Student: The antibody covers a patch of strands and loops on a DUF5666 domain-containing protein from Hyphomicrobiales, where polar and charged side chains mix with hydrophobic ones.

The target is: MSNFVQNNCRVLGTHLTGTTNTTVLTATGYTQVIGVRLSNITSSDKTASVGFYSISATDEYKLLFQHIVPANSAVWLPLDAFALNVGDEIRVQASAANSIDVVTSIAEVPGRSG

The starting antibody Fv is: VH: QVQLQESGPGLVKPSETLSLTCTVSGFSVSNSDLHWVRQAPGKGLEWLGVILASGKTLYNTPFTSRLTISVDTSKNQFSLKLSSVTAADTAVYYCARFVMKEGAHWGQGTLVTVSS VL: EIVLTQSPDFQSVTPKEKVTITCRASQSVDSFLHWYQQKPDQSPKLLIKHATTLVSGIPSRFSGSGSGTDFTLTINSLEAEDAATYYCQQTSSLPFTFGQGTKLEIK

Predicted complex (target, then binder):
Amino acid sequence: MSNFVQNNCRVLGTHLTGTTNTTVLTATGYTQVIGVRLSNITSSDKTASVGFYSISATDEYKLLFQHIVPANSAVWLPLDAFALNVGDEIRVQASAANSIDVVTSIAEVPGRSG
Amino acid sequence: QVQLQESGPGLVKPSETLSLTCTVSGFSVSNSDLHWVRQAPGKGLEWLGVILASGKTLYNTPFTSRLTISVDTSKNQFSLKLSSVTAADTAVYYCARFVMKEGAHWGQGTLVTVSS
Amino acid sequence: EIVLTQSPDFQSVTPKEKVTITCRASQSVDSFLHWYQQKPDQSPKLLIKHATTLVSGIPSRFSGSGSGTDFTLTINSLEAEDAATYYCQQTSSLPFTFGQGTKLEIK
């Protein structure tokens, strides 16, 4: 019999209302990022960038840079074994205001959410 | 050029709230992680907490019930409030920006004495 | 929390000599270890970032080495103005922590 350790899996949603680089996730405990979905809710192609902010490096690293998100469609960025420590962030920037919804799927270690 | 400057009362009575403001220039408070560090007289450096560019605050464990860090973007300032102070909270308080690729920037420090 | 232990706590050194200060972390901090100099009544001044990188404007007599858990700050030809307290800092994880400090005096 294998032991089962239950993580708190959840999904976060963000409307990108502007074109500024926007934090969609801040880790407040040890967090696994399963992936990021970028949904273009407009009828023309847009681009989006996804960044990983490392508190330890005090710097951001792009996971996607100005990637095309087709009209009325979504792009899924899977992240395997992508762990965030406290203070790390995921950030997203859209090419146009009110054009991209971001859905971030995560798993958090129980009892460490603070 | 990046500058940080602490201001606030130098004397606080026990059990009251210590309140400090850091005024920054050369960057926007909304674009950086902003830290508070203190140093008791003759002692080492103690990290108190951070307000991240996202607005999220993270505090060192001993201070989670007493510390509040906040930002005022209209004045390009961030602040520290430490409630229920005792003599043990007497220290020089520094605001700081730790963007190591650009350097570590510290305010000049302000001494806060907790005394009757 | 990551504890940083510096050695020695205090050292009195003759000018022109080589000084070595060590910092040991209680767990790996990779290269996220930084060195500061603090003179009396001044804020800390960054000397070395990311364990080994000399900060612009800092004299080349300062150098840093190490990774993981064991780190060293070296002053190759001590000058009178180097009398100060030296601190290591880790930024590998929150809470950020500092070593207890090494006070350096000139004989």
């Amino acid at each position: 019999m294998s032991n089962f350790v239950q993580n708190n899996c959840r999904v976060l949603g963000t409307h990108l209302t502007g074109t500024t680089n926007t934090t969609v996730l801040t880790a407040t405990g040890y967090t696994q990022v399963i992936g990021v979905r970028l949904s273009n809710i407009t009828s023309s192609d847009k681009t989006a960038s996804v960044g990983f902010y490392s508190i330890s490096a005090t710097d951001e690293y792009k996971l996607l840079f100005q990637h095309i998100v087709p009209a009325n469609s979504a792009v899924w960025l899977p992240l395997d074994a992508f762990a965030l420590n406290v203070g790390d962030e995921i950030r997203v920037q859209a090419s146009a205001a009110n054009s991209i919804d971001v859905v971030t799927s995560i798993a958090e270690v129980p009892g460490r959410s603070g | 050029q990046v500058q940080l400057q602490e201001s606030g009362p130098g004397l606080v009575k026990p059990s009251e709230t210590l309140s400090l403001t850091c005024t920054v220039s050369g960057f926007s408070v909304s674009n950086s992680d902003l830290h508070w560090v203190r140093q008791a007289p003759g002692k080492g450096l103690e990290w108190l907490g951070v307000i991240l560019a996202s607005g999220k605050t993270l505090y060192n464990t001993p201070f989670t019930s007493r510390l509040t860090i906040s930002v005022d973007t209209s004045k390009n300032q961030f602040s520290l409030k430490l409630s229920s102070v005792t003599a043990a909270d007497t220290a020089v308080y520094y605001c700081a920006r730790f963007v190591m690729k650009e350097g570590a920037h510290w305010g000049q420090g302000t001494l806060v004495t907790v005394s009757s | 929390e990551i504890v940083l232990t510096q050695s020695p706590d205090f050292q009195s050194v003759t000018p022109k000599e080589k000084v070595t200060i060590t910092c040991r972390a209680s767990q790996s901090v990779d290269s996220f270890l930084h060195w500061y100099q603090q003179k009396p009544d001044q804020s800390p001044k960054l000397l070395i970032k990311h364990a080994t990188t000399l900060v612009s404007g800092i004299p080349s007599r300062f150098s840093g080495s190490g990774s993981g858990t064991d780190f060293t700050l070296t002053i190759n030809s001590l000058e009178a103005e180097d009398a100060a307290t030296y601190y290591c800092q880790q930024t590998s994880s929150l809470p950020f922590t500092f070593g207890q400090g090494t006070k350096l005096e000139i004989k």

How do they meet?

Tutor: All structures and outcomes here come from prediction, with no binding measured. HC and LC mark the antibody's heavy and light chains, and each chain is numbered sequentially. CDR-H3, CDR-L1 and CDR-L3 gather around the target's stretch from Ile55 to Asp59. CDR-H1 meets target Tyr53, while CDR-H2 reaches target Thr23, Thr26, Thr28, Val86 and Glu89.

Student: Tell me whether HC Ala53→Ser leaves the antibody binding better or worse than the start.

Tutor: Neither; predicted binding looks about equal. This CDR-H2 alanine has no consistent contact, and serine only grazes target Glu89 and Arg91. A backbone hydrogen bond appears between LC Ser92 and target Ser56, but the start remains the running best.

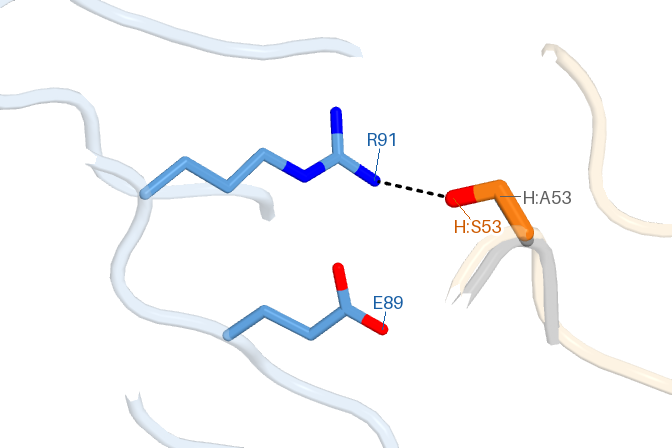
HC Ala53→Ser with target Glu89 and Arg91, showing the old side chain in gray, the new in orange and target residues in blue. Dashes in these pictures mark polar contacts in a single prediction; only those that persist from model to model count as bonds in the text.

Student: In the model, does LC His50→Ile tighten or loosen the complex?

Tutor: It tightens the modelled complex, and this candidate becomes the running best. The CDR-L2 histidine brushes target Ala57, whereas isoleucine makes no lasting contact. However, the backbones of LC Thr91 and LC Ser92 gain hydrogen bonds to target Ser56, so the benefit may be indirect, through how CDR-L3 settles.

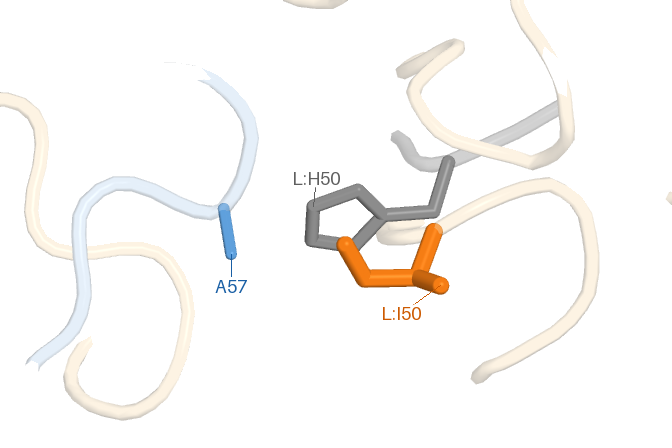
LC His50→Ile with target Ala57.

Student: HC Val99→Pro/Lys101→Glu: good idea or bad idea for binding?

Tutor: Bad idea; predicted binding drops sharply. In the running best, these CDR-H3 residues lie by the target's Thr58 and Asp59, the valine grazing the first and the lysine forming a salt bridge with the second. The candidate cannot be placed reliably. Glutamate could repel that aspartate and proline could distort the loop, but their effects aren't separated.

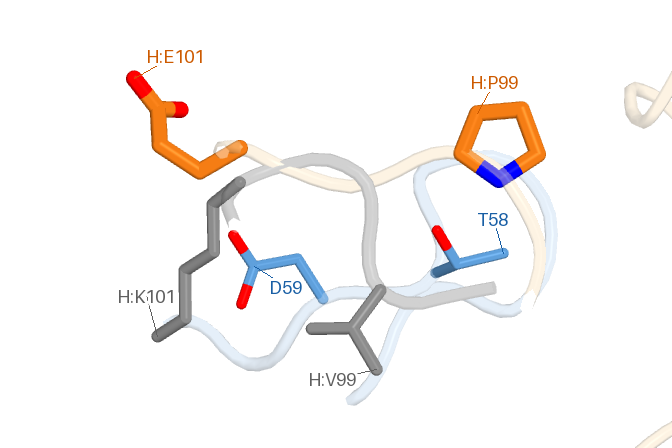
HC Val99→Pro/Lys101→Glu with target Thr58 and Asp59.

Student: Does HC Ser54→Thr/Val99→Leu bind better or worse than the running best?

Tutor: Far worse, by prediction. HC Ser54, in CDR-H2, rests against target Thr23 and hydrogen-bonds to target Glu89. Both mutations add bulk, which might crowd the interface, but without a trustworthy structure for this candidate I can't say which contacts suffer.

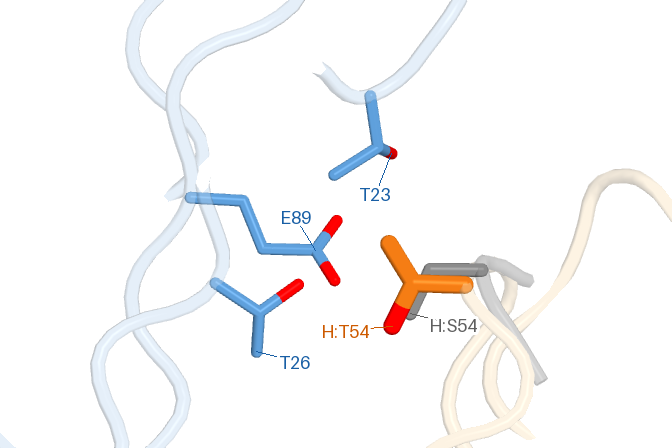
HC Ser54→Thr laid onto the earlier design's pose, with target Thr23, Thr26 and Glu89.

Student: Does HC Ser54→Trp/Val99→Thr tighten or loosen the complex?

Tutor: It loosens the modelled complex greatly, again leaving the binding arrangement uncertain. Tryptophan replaces a small hydrogen-bonding side chain with a large ring system, while threonine makes HC position 99 more polar. Either could be responsible.

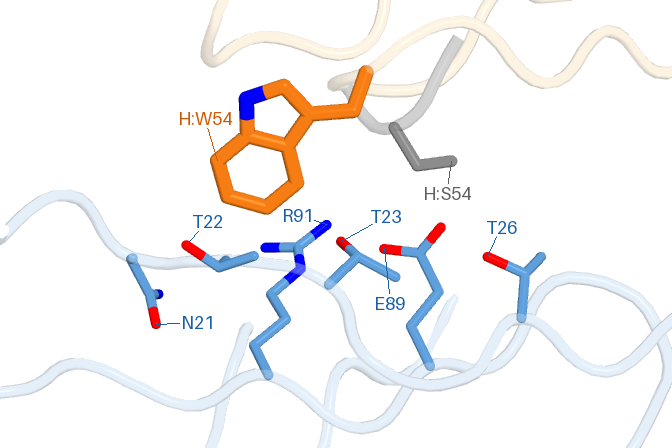
HC Ser54→Trp laid onto the earlier design's pose, with target residues including Thr23, Glu89 and Arg91.

Student: Is HC Asp33→Thr a good or bad idea for binding?

Tutor: Neither, really. Predicted binding holds steady, so aspartate stays. In CDR-H1 it lies against target Tyr53 and hydrogen-bonds to it, while threonine only skims target Tyr53, Ile55 and Arg91. HC Ser54 also loses its bond to target Glu89. A new backbone hydrogen bond from HC Phe98 to target Thr58 may compensate.

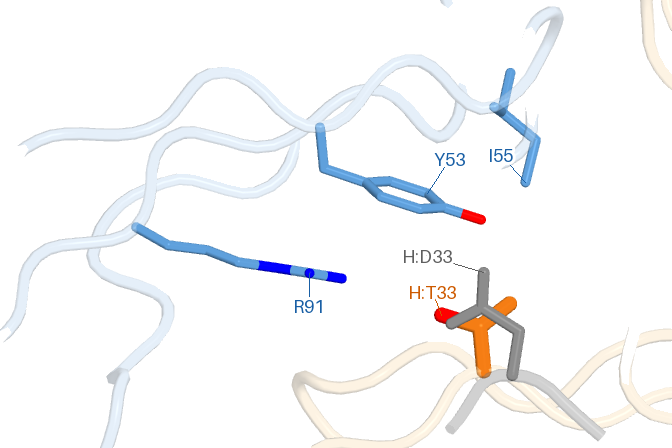
HC Asp33→Thr with target Tyr53, Ile55 and Arg91.

Student: Tell me whether HC Phe98→Ser makes binding better or worse.

Tutor: Much worse in the prediction. This CDR-H3 phenylalanine hardly reaches target Thr58, and serine actually makes fuller contact there. Yet HC Leu58 comes away from target Val86, and HC Lys101 loses its salt bridge to target Asp59. I infer that the ring supports the shape of the binding site.

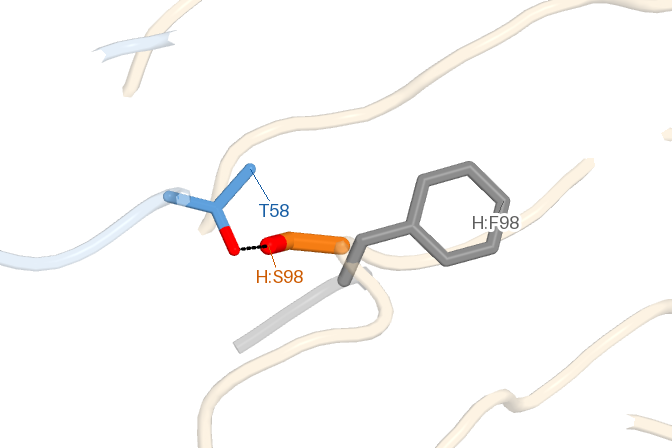
HC Phe98→Ser with target Thr58.

Student: Does HC Ala53→Ser/LC Ser92→Ala tighten or loosen the complex?

Tutor: It tightens the predicted complex, and both mutations join the running best. HC position 53 brushes target Arg91 before and after. In CDR-L3, LC position 92 trades a backbone hydrogen bond to target Ser56 for faint contact with target Ser56 and Asn85. These contacts don't explain the gain. The HC mutation alone is neutral in the starting design, but the LC mutation isn't isolated, so the credit goes to the pair.

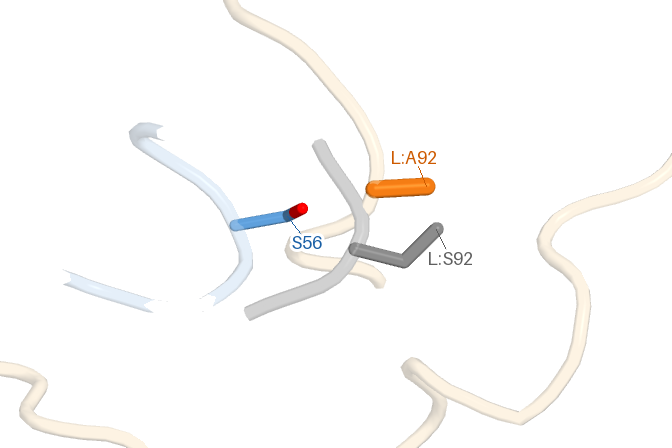
LC Ser92→Ala with target Ser56.

Student: LC Phe96→Trp: good idea or bad idea?

Tutor: Good idea; predicted affinity rises, and the mutation is carried forward. In the design it replaces, this CDR-L3 phenylalanine only just reaches target Ile55. Tryptophan settles against both Ile55 and Thr58 of the target, so its larger ring probably fills space that phenylalanine leaves open.

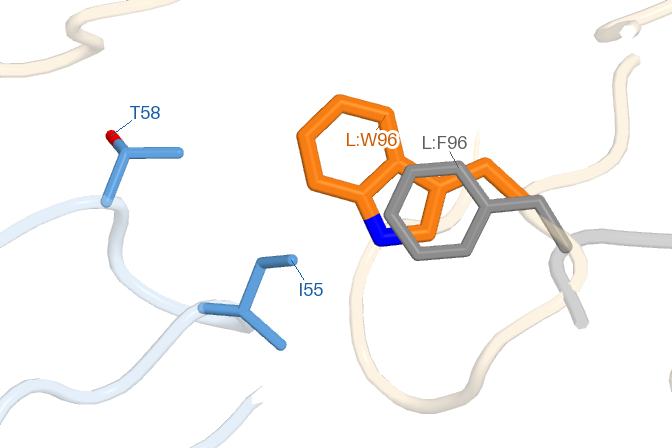
LC Phe96→Trp with target Ile55 and Thr58.

Student: Does HC Asp33→Glu bind better or worse than the running best?

Tutor: Neither; computed binding is about equal, and aspartate stays. Glutamate keeps contact with target Tyr53 but loses the hydrogen bond. It gains a salt bridge to target Arg91, and HC Leu52 now meets target Glu89. However, the new carboxylate also approaches that negatively charged Glu89, so gains and costs may cancel.

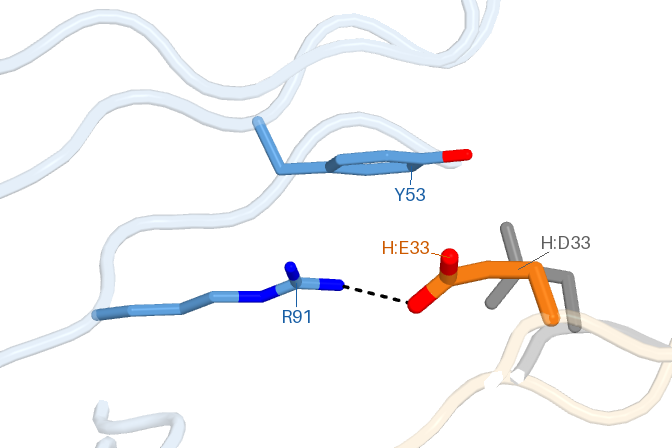
HC Asp33→Glu with target Tyr53 and Arg91.

Student: In the model, does HC Phe98→Asn tighten or loosen the complex?

Tutor: It loosens the modelled complex severely. The light touch on target Thr58 disappears, and HC Leu58 again loses target Val86. Two smaller polar replacements now share that loss elsewhere, which strengthens the inference that the aromatic ring holds nearby loops in position.

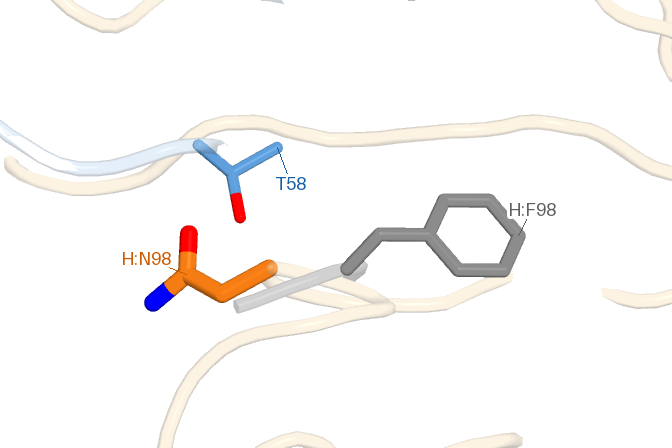
HC Phe98→Asn with target Thr58.

Student: Is LC Ala92→Asn good or bad for binding?

Tutor: Neither; expected binding holds steady, and alanine is kept. In the current running best, its backbone hydrogen-bonds to target Ser56, and asparagine's does the same. A bond made through the main chain plausibly leaves some freedom in the side chain.

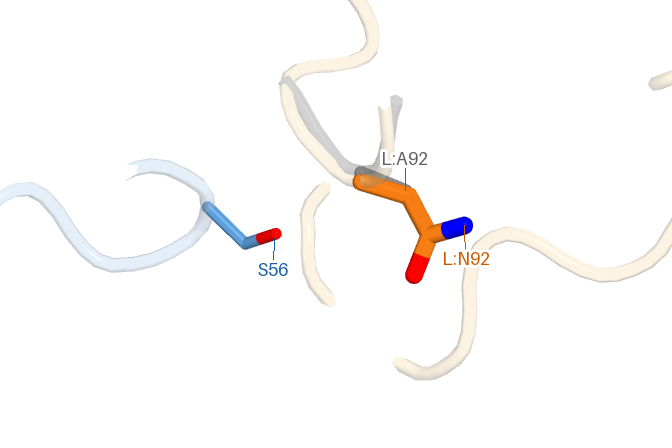
LC Ala92→Asn with target Ser56.

Student: Tell me whether LC Thr91→Gly leaves binding better or worse.

Tutor: Neither; the prediction is about level, so threonine stays. Glycine retains the backbone hydrogen bond to target Ser56 but gives up the side chain's bond and packing there. LC Trp96 also loses its packing with target Ile55 and Thr58, as does HC Lys101 with target Asp59, while HC Met100 gains contact with target Ala57. The contacts don't explain why those losses cost so little.

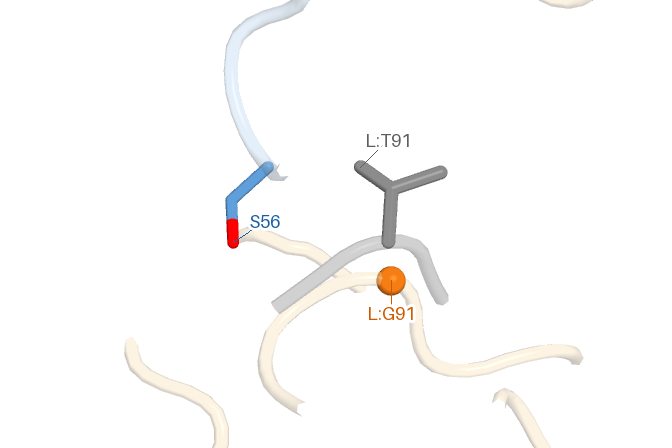
LC Thr91→Gly with target Ser56.

Student: Does HC Ser54→Thr on its own tighten or loosen the complex?

Tutor: It loosens the predicted complex a great deal. Threonine still rests on target Thr23, but the hydrogen bond to target Glu89 is gone. HC Lys56 slips off target Thr26, and HC Asp33 loses its packing against target Tyr53 and sits near the like charge of target Glu89. The extra methyl group seems to upset a close fit. This mutation could suffice to explain the earlier HC Ser54→Thr/Val99→Leu result, though that doesn't show the leucine is harmless.

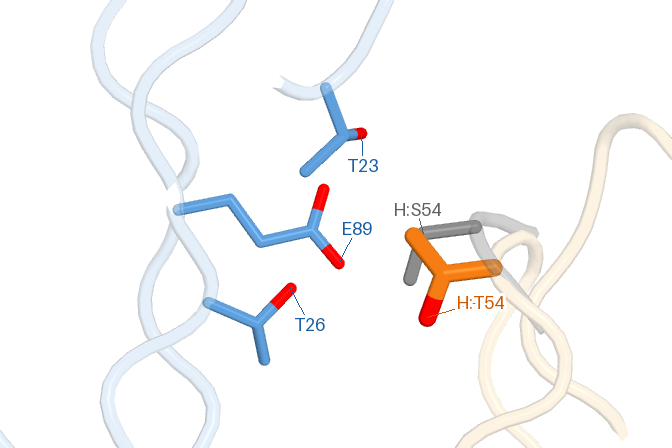
HC Ser54→Thr with target Thr23, Thr26 and Glu89.

Student: LC Trp96→Ser: good idea or bad idea?

Tutor: Bad idea; predicted binding falls steeply. Tryptophan covers target Ile55 and Thr58, whereas serine makes no stable contact, and LC Thr91 no longer fits snugly against target Ser56. Serine, phenylalanine and tryptophan rank in order of size, suggesting that this spot rewards a broad hydrophobic surface.

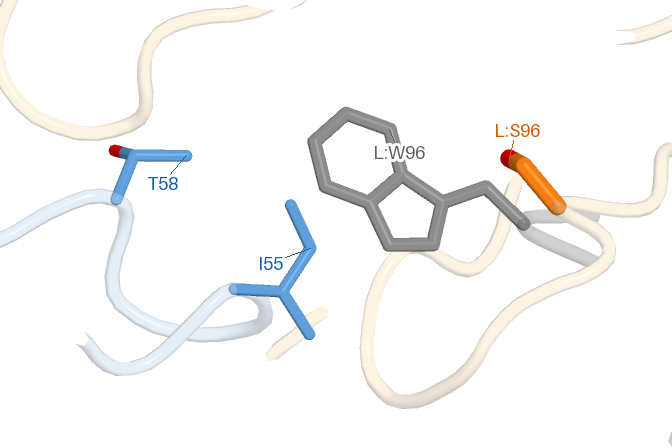
LC Trp96→Ser with target Ile55 and Thr58.

Student: Does HC Val99→Tyr/LC Trp96→Leu bind better or worse than the running best?

Tutor: Far worse, according to the model, which finds no dependable placement for it. Leucine removes the ring lying on target Ile55 and Thr58, and tyrosine adds bulk where valine just brushes that same Thr58. Lost packing and crowding are both plausible, and this candidate can't distinguish them.

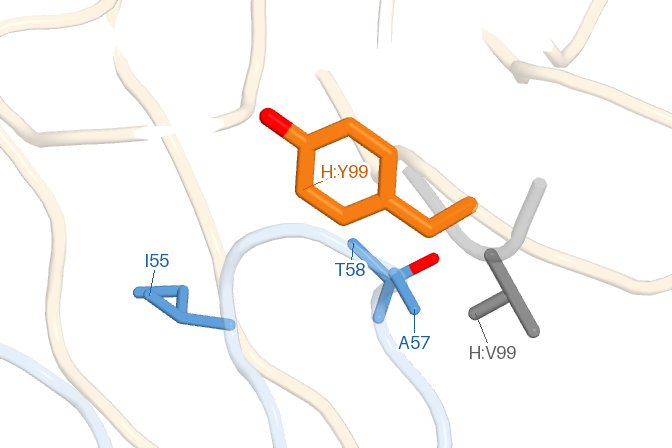
HC Val99→Tyr laid onto the earlier design's pose, with target Ile55, Ala57 and Thr58.

Student: Does LC Ser93→Pro tighten or loosen the complex?

Tutor: Neither; modelled binding is essentially unchanged, and serine stays. It makes only glancing contact with target Ser56, and proline makes none that persists. This CDR-L3 position apparently contributes little directly and can accept a more rigid residue.

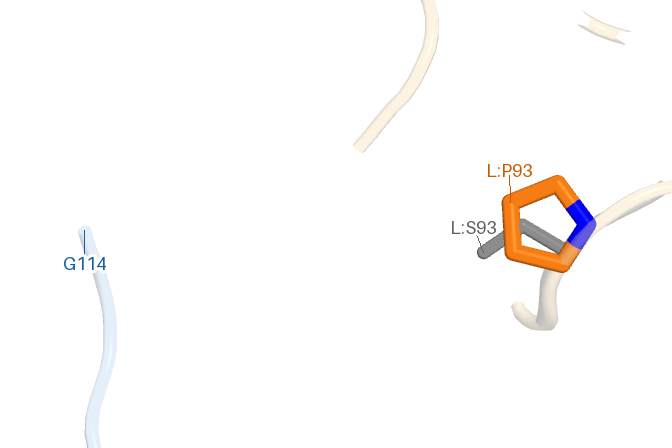
LC Ser93→Pro with target Gly114.

Student: Which candidate ranks best overall?

Tutor: The one carrying HC Ala53→Ser and LC His50→Ile/Ser92→Ala/Phe96→Trp. It is predicted to bind far better than the start, with a confidently modelled interface in which HC Ser53 hydrogen-bonds to target Arg91.

Its sequence is: VH: QVQLQESGPGLVKPSETLSLTCTVSGFSVSNSDLHWVRQAPGKGLEWLGVILSSGKTLYNTPFTSRLTISVDTSKNQFSLKLSSVTAADTAVYYCARFVMKEGAHWGQGTLVTVSS VL: EIVLTQSPDFQSVTPKEKVTITCRASQSVDSFLHWYQQKPDQSPKLLIKIATTLVSGIPSRFSGSGSGTDFTLTINSLEAEDAATYYCQQTASLPWTFGQGTKLEIK

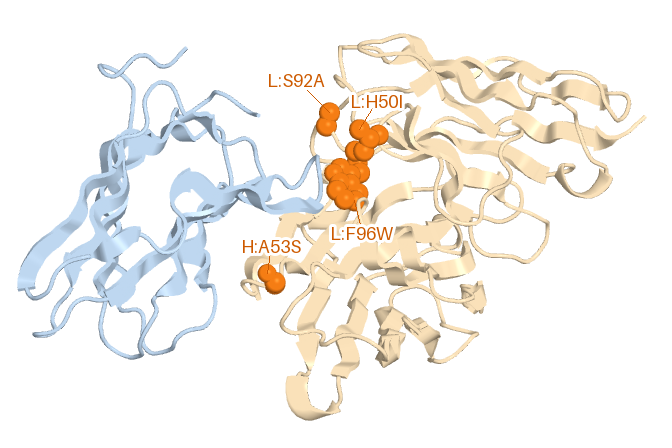
The whole final complex, with the target in pale blue, the antibody in pale orange and side chains that differ from the start as orange spheres.

Student: So what does this target want from a binder?

Tutor: The predictions favor a large aromatic residue at LC position 96, preferably tryptophan, over target Ile55 and Thr58. LC Leu94 and HC Leu58 extend that hydrophobic cover to target Val86. Target Ser56 takes backbone hydrogen bonds from LC positions 91 and 92, where side chains have some latitude, and LC Phe32 lies against target Ser56 and Ala57. Isoleucine is favored over histidine at LC position 50, and HC Ser53 and LC Ala92 are favored as a pair.

On the heavy chain, the predictions favor a small serine at position 54 to bond with target Glu89, and phenylalanine at position 98, probably as internal support. HC Lys101 supplies a positive charge for target Asp59, the backbone of HC Met100 bonds to target Thr58, and HC Lys56 lies across target Thr26 and Thr28. HC position 33, beside target Tyr53, accepts aspartate, glutamate or threonine.

They disfavor extra bulk at HC position 54 and small polar residues at HC position 98 or LC position 96. Replacing HC Val99 or reversing the charge of HC Lys101 also looks risky, although those mutations appear only in combinations, so their individual costs remain uncertain.